The target is 6-carboxy-5,6,7,8-tetrahydropterin synthase from Novosphingobium.

Target sequence: MTKALTGASAILQVAHTGPDGRLHGHTYEVTGWWEGEPCAVEMQARLQSWLEKFDHQSLPPRMSRAEDIGRQCMMALGCTAVDVNRPLERLYARIEP

Starting antibody Fv, with each chain numbered sequentially: VH: EVQLQQSGAEIVRSGASVKLSCAASGFTFNNYDIHWVKQRPEQGLEWIGWIFDAAGFDAYAPKFQGKATMTADTSSNTAYLQLSRLTSEDTAVYFCNGAEVLSVTRDRSYWGQGTTLTVSS VL: DVLMTQTPLSLPVSLGDQASISCRSSQSLLNSMGKYRLEWYLQKPGQSPKLLIYKASNRASGVPDRFSGSGSGTDFTLKISRVEAEDLGVYYCFQNLFNSQTFGGGTKLEIK

All structures come from prediction, and every effect is computed by comparing modelled interfaces rather than measured.

## Trial 1

If heavy-chain A55V+G56D and light-chain F98G are introduced, binding is predicted to improve. In CDR-H2, V55 trades a backbone hydrogen bond to target R62 for packing against target W50, F54 and Q72, while D56 places an acidic side chain against R62. G98 gives up the old contacts with target H56 and Q57, so the gain plausibly comes from the heavy chain. This variant becomes the working design.

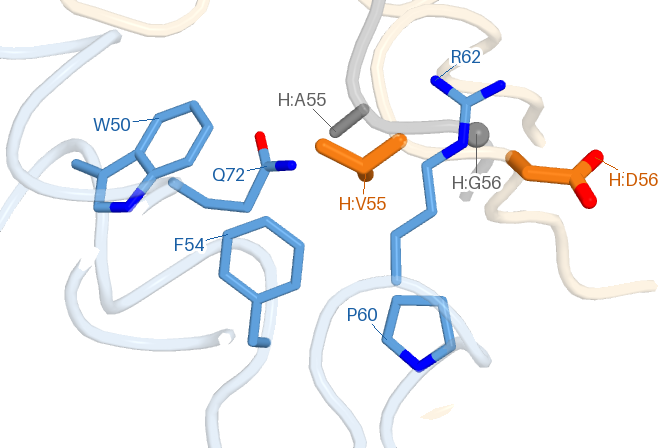
Heavy-chain A55V+G56D near target W50, F54, R62 and Q72, with old side chains gray, new ones orange and target residues blue. These views use one predicted model apiece and draw its polar contacts as dashes; the description keeps to bonds found in a majority of the models.

## Trial 2

For heavy-chain F52L+D53Y and light-chain R37Y, the predicted effect on binding is strongly unfavorable. The smaller L52 still reaches target W50 but no longer F54, and position 53 makes no stable contact before or after. Y37 replaces a salt bridge to target E52 with a backbone hydrogen bond, and nearby light-chain M33 loses packing. Poorer packing in both chains may explain the loss.

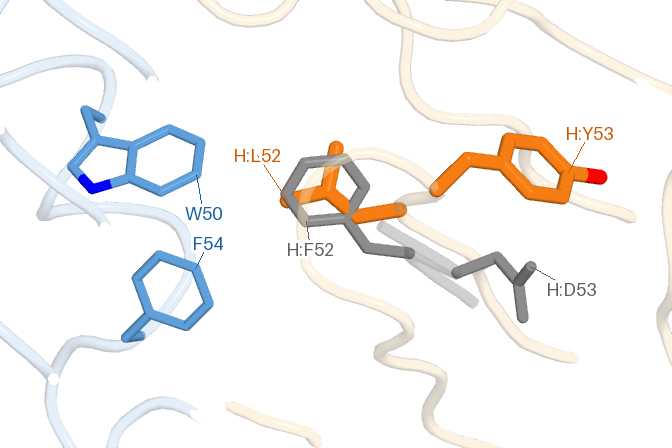
Heavy-chain F52L+D53Y near target W50 and F54.

## Trial 3

Compared with the working design, the binder carrying heavy-chain D33F+L102I and light-chain R37E+G98K shows a large loss of predicted affinity. F33 packs against target K53 and F54 but cannot keep the salt bridge to K53, and E37 puts a negative charge beside target E52. I102 retains the leucine's contacts and K98 only grazes the target, making the disrupted charge pairs the likeliest cause.

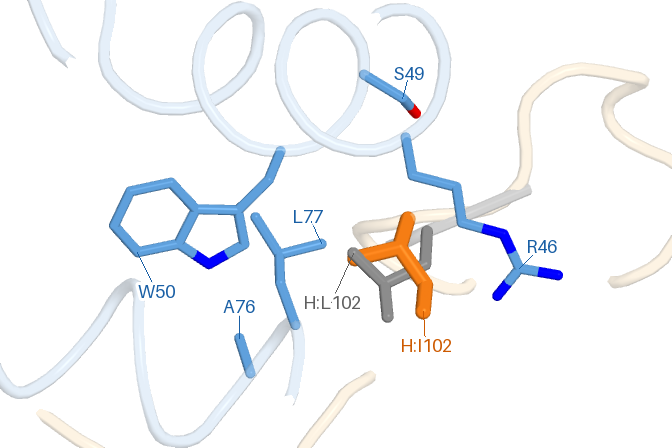
Heavy-chain L102I near target W50 and L77.

## Trial 4

With heavy-chain F57K and light-chain M33N+R37M+N99S, the predicted verdict is improvement. K57 keeps the packing on target F54, Q57 and P60, and its amine adds hydrogen bonds to Q57 and the S58 backbone. In CDR-L1, N33 leaves target L51, E52 and D55 and bonds to the backbone of strand residue I11. M37 still packs on target E52, and S99 on Q57.

The new hydrogen bonds may outweigh the loss of the R37 salt bridge and of the light-chain N31 bond to E52. All four substitutions are carried forward.

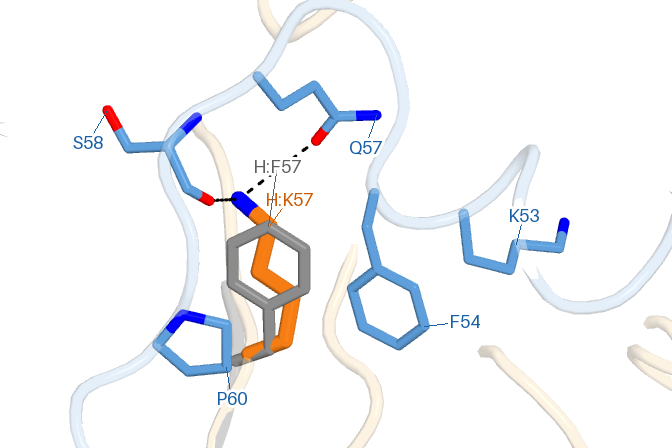
Heavy-chain F57K near target F54, Q57, S58 and P60.

## Trial 5

The modelled effect of heavy-chain V101L and light-chain L97Y+G98I is strongly unfavorable. In CDR-H3, L101 keeps its backbone bond to target S49 but loses packing on target W50. Y97 gains a hydrogen bond to target H56, while I98 makes little contact. Larger side chains may fit poorly here, although the contacts do not explain so large a loss.

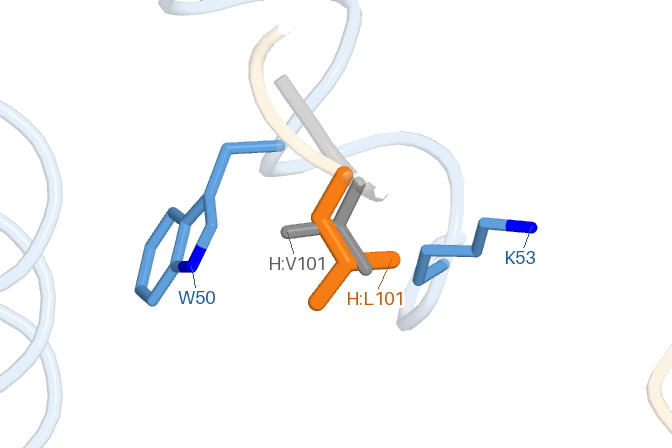
Heavy-chain V101L near target W50 and K53.

## Trial 6

Relative to the working design, heavy-chain D56G+K57R+V104P with light-chain N33M lowers predicted affinity. G56 removes the salt bridge that D56 now forms with target R62. R57 and M33 lose the backbone hydrogen bonds to target S58 and I11, respectively, and P104 keeps target A45 but not R46. Methionine's broader packing apparently does not offset these losses.

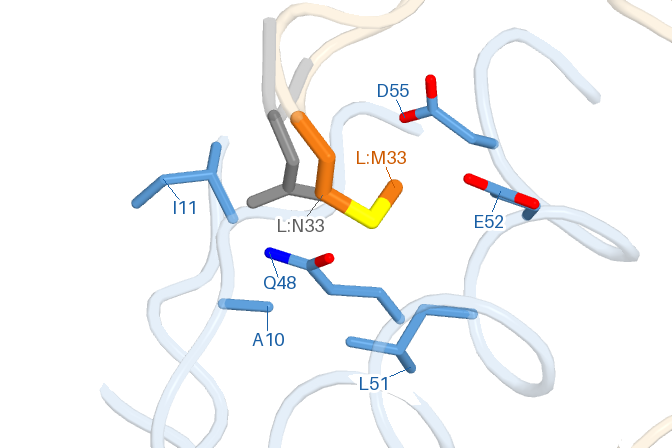
Light-chain N33M near target A10, I11, L51 and E52.

## Trial 7

If heavy-chain D56I and light-chain N31R+S32R are introduced, binding is predicted to be severely impaired. The complex cannot be modelled reliably, so the new contacts are unknown. Isoleucine cannot form the salt bridge to target R62, and arginine may be too large for the site where S32 bonds to target Q13 and D55. N31 had little contact to lose.

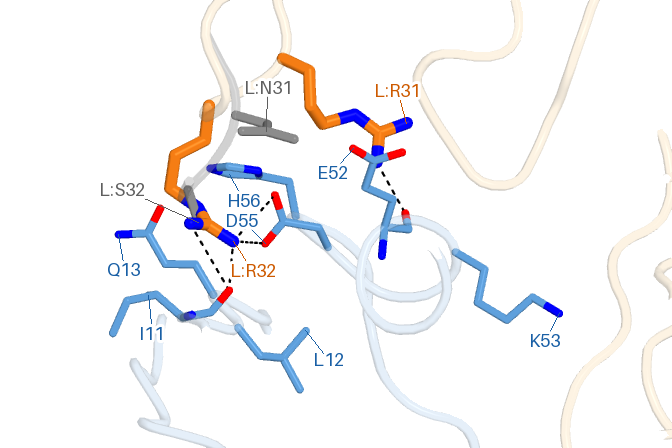
Light-chain N31R+S32R near target I11, Q13, D55 and H56.

## Trial 8

For heavy-chain K57V and light-chain M37Y+L97I, the computed effect is strongly unfavorable, again without a dependable binding pose. Valine cannot reproduce the lysine's hydrogen bonds, and the light-chain substitutions reshape side chains that rest on target E52 and H56. No contacts are available to show which matters most.

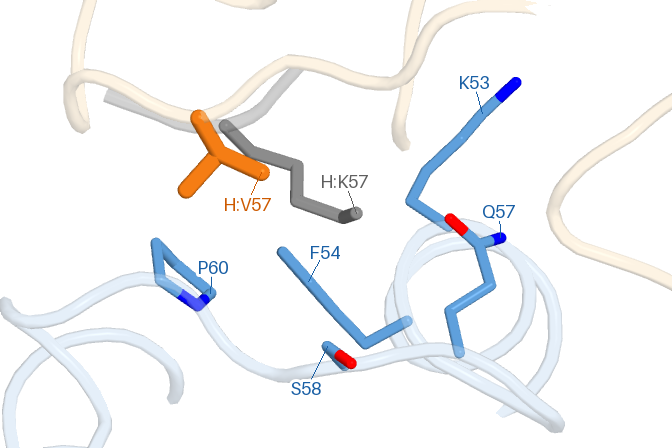
Heavy-chain K57V, superimposed on the earlier design's pose, near target F54, Q57, S58 and P60.

## Trial 9

Against the working design, the binder carrying heavy-chain W50D+K57V and light-chain N33M shows essentially unchanged predicted affinity. V57 retains only packing on target P60, and M33 loses the bond to target I11. However, D50 replaces packing on target K53 with a salt bridge, and light-chain N31 regains its bond to target E52, which may compensate. K57V alone therefore seems insufficient to explain trial 8. The working design is retained.

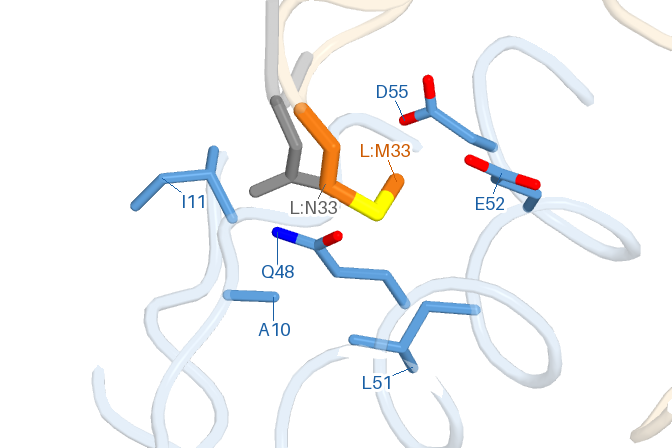
Light-chain N33M near target A10, I11, Q48 and E52.

## Trial 10

With heavy-chain K57F and light-chain N33M+S99T, the predicted verdict is impairment. T99 packs on target Q57 as serine does. F57 and M33 restore the starting residues, which pack well but make no hydrogen bonds to target Q57, S58 or I11. This supports the inference that these polar contacts contribute in trial 4, without separating the two positions.

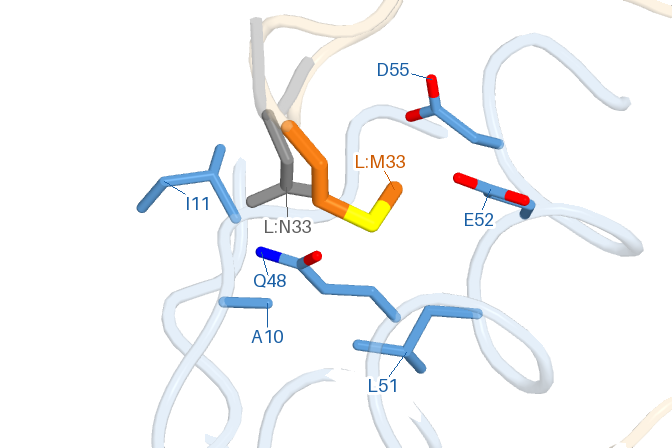
Light-chain N33M near target I11, Q48, L51 and D55.

## Trial 11

The predicted effect of heavy-chain D33S+D56G and light-chain N33M is strongly unfavorable. S33 reduces the salt bridge with target K53 to a hydrogen bond, G56 scarcely reaches target R62, and M33 loses target A10 and I11. Trial 6 shares the last two substitutions and loses less, which suggests a role for the charge of D33, though other differences prevent a firm assignment.

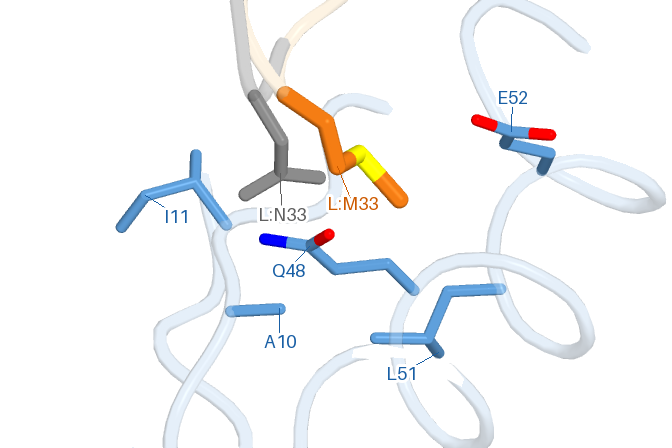
Light-chain N33M near target Q48, L51 and E52.

## Trial 12

Compared with the working design, the binder with heavy-chain K57Y+L102I and light-chain G98N+S99Q loses predicted affinity. Y57 preserves the hydrogen bonds to target Q57 and S58 but no longer packs on Q57, and I102 loses target R46. N98 remains at the margin, and Q99 keeps the serine's contact. These modest changes, alongside gains elsewhere, do not clearly explain the result.

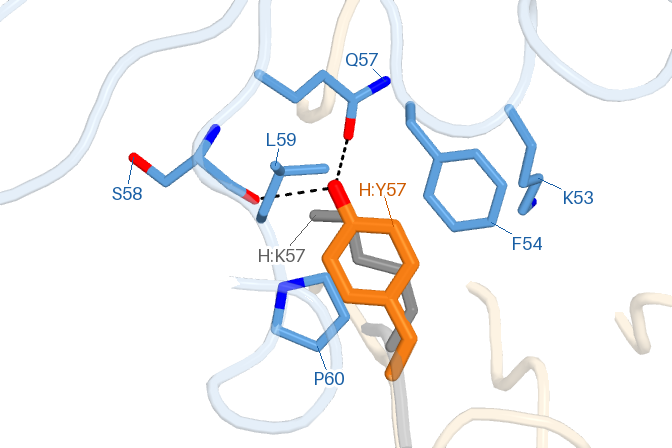
Heavy-chain K57Y near target F54, Q57, S58 and P60.

## Trial 13

If heavy-chain F52Y+E100D+V104P is introduced, binding is predicted to improve. Y52 keeps the aromatic packing on target W50 and F54, and its hydroxyl adds a hydrogen bond to W50. Position 100 has no stable target contact before or after, and P104 keeps target A45 while losing R46.

Heavy-chain V101 also gains a backbone-to-backbone bond with target W50, perhaps because the substitutions reshape CDR-H3. Better engagement of W50 is a plausible source of the gain, and this variant becomes the working design.

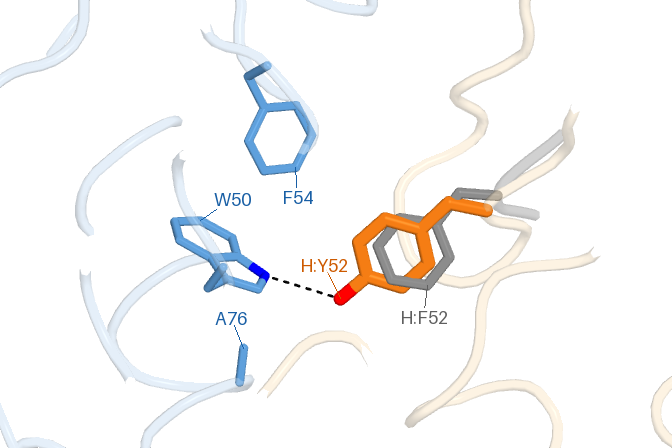
Heavy-chain F52Y near target W50 and F54.

## Trial 14

For heavy-chain D53Y+L102S and light-chain N33K+K55Q, the modelled effect is strongly unfavorable. S102 exchanges hydrophobic packing on target W50 and L77 for a hydrogen bond to R46. K33 loses the contacts around target I11, and Q55 loses the salt bridge to target E52. Y53 only brushes target R62, probably adding little against losses spread across several loops.

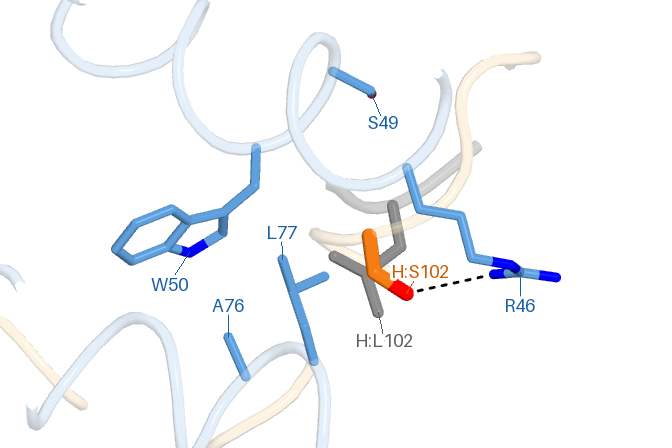
Heavy-chain L102S near target R46, W50 and L77.

## Trial 15

Relative to the working design, heavy-chain K57M+P104V with light-chain N33M+M37I reduces predicted affinity. M57 is about as long as lysine and packs on target F54, Q57 and P60, but lacks its hydrogen bonds. M33 loses the bond to target I11, and I37 has no stable contact with target E52. V104 still meets target A45, although heavy-chain V101 loses packing on target W50. Any of these losses could contribute.

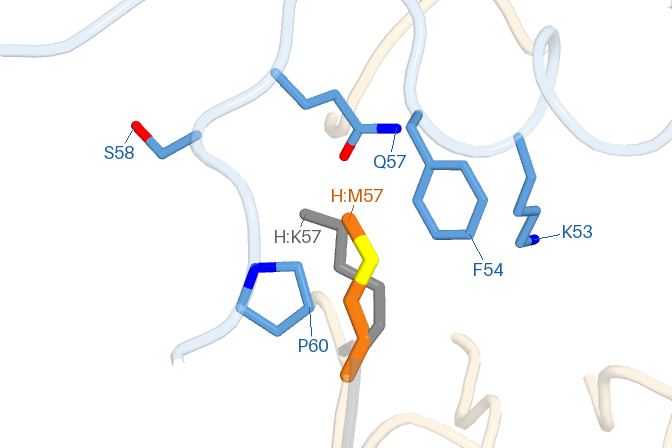
Heavy-chain K57M near target F54, Q57, S58 and P60.

## Trial 16

With heavy-chain K57R and light-chain S32D+G98A, the predicted verdict is severe impairment. D32 gains a hydrogen bond to target H56 but loses those to Q13 and D55, and its carboxylate lies close to that of D55, where repulsion is likely. R57 again misses the target S58 backbone, and A98 contributes little contact.

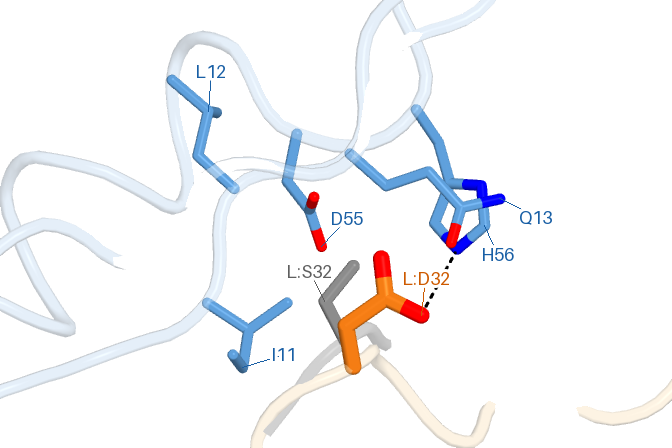
Light-chain S32D near target Q13, D55 and H56.

## Trial 17

The computed effect of heavy-chain A54P+D56G+K57Q and light-chain M37I is unfavorable. P54, Q57 and I37 preserve their predecessors' contacts, whereas G56 loses the salt bridge to target R62, making it the leading suspect. Heavy-chain Y52 also loses packing on target W50, and heavy-chain R106 comes near the like-charged target K53.

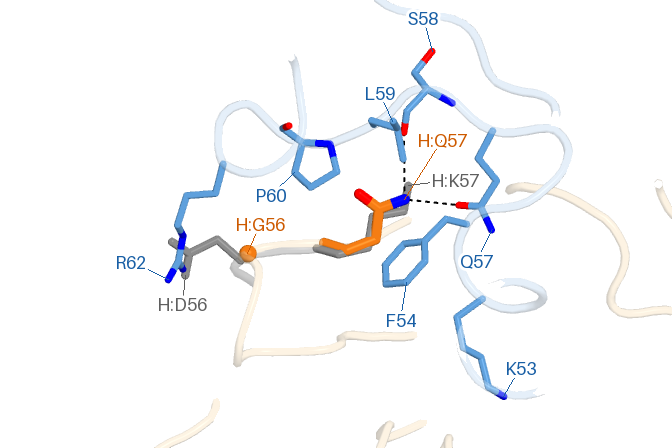
Heavy-chain D56G+K57Q near target Q57, S58, P60 and R62.

## Trial 18

Compared with the working design, the binder carrying heavy-chain Y52W+D56Y and light-chain N31L shows a large loss of predicted affinity. W52 extends its packing to target K53 but loses the hydrogen bond to target W50, and Y56 replaces the R62 salt bridge with a hydrogen bond. L31 puts a nonpolar side chain against acidic target E52 and D55. Heavy-chain V55 and K57 also lose contacts, suggesting that the added bulk disturbs CDR-H2.

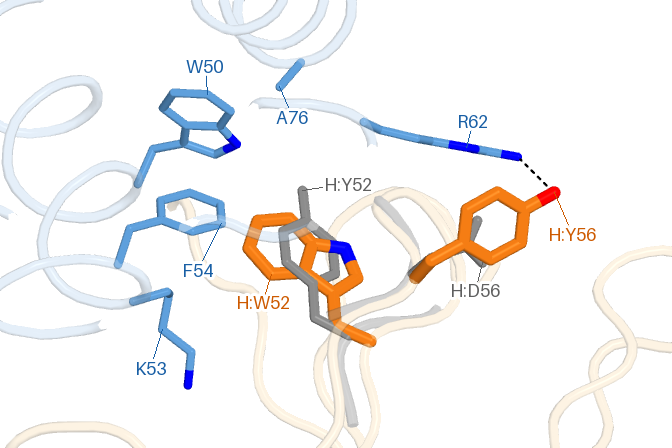
Heavy-chain Y52W+D56Y near target W50, K53, F54 and R62.

## Final design

The best design is that of trial 13, with heavy-chain F52Y+A55V+G56D+F57K+E100D+V104P and light-chain M33N+R37M+F98G+N99S. Its interface is modelled confidently, and its predicted binding is far better than that of the starting design.

Final sequence: VH: EVQLQQSGAEIVRSGASVKLSCAASGFTFNNYDIHWVKQRPEQGLEWIGWIYDAVDKDAYAPKFQGKATMTADTSSNTAYLQLSRLTSEDTAVYFCNGADVLSPTRDRSYWGQGTTLTVSS VL: DVLMTQTPLSLPVSLGDQASISCRSSQSLLNSNGKYMLEWYLQKPGQSPKLLIYKASNRASGVPDRFSGSGSGTDFTLKISRVEAEDLGVYYCFQNLGSSQTFGGGTKLEIK

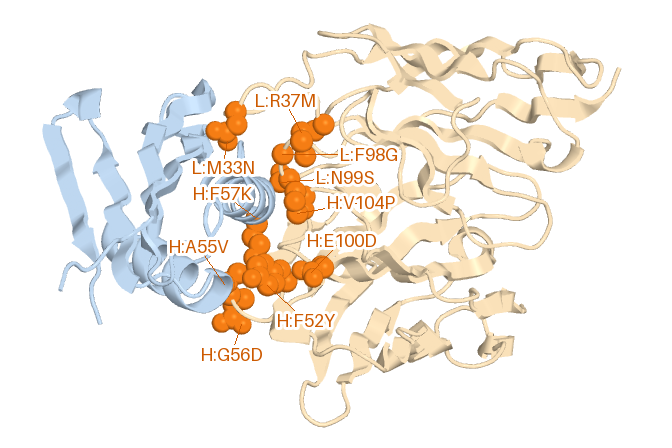
The final complex, with the target pale blue, the binder pale orange and side chains that differ from the start as orange spheres.

## What the predictions favor

Because substitutions are tested in groups, these preferences are inferences. The predictions favor hydrophobic cover for target W50, F54 and L77, supplied by heavy-chain Y52, V55, V101 and L102, with tyrosine also offering a hydrogen bond. Opposite charges are favored nearby: heavy-chain D33 for target K53, heavy-chain D56 for R62, and light-chain K55 for E52. The additional salt bridge from light-chain R37 appears dispensable, as methionine serves there.

Small polar residues, light-chain S32 and N33, suit target I11, Q13 and D55. Heavy-chain position 57 favors lysine, which both packs and bonds to the target Q57–P60 loop, although no variant that keeps those bonds with another residue improves, and one lacking them holds level when aspartate is present at heavy-chain 50.

The predictions argue against acidic side chains beside target E52 or D55, removal of heavy-chain D33 or D56, and a polar residue at heavy-chain 102. They also disfavor added bulk at light-chain 31, 32 and 98, and replacing heavy-chain 52 with leucine or tryptophan.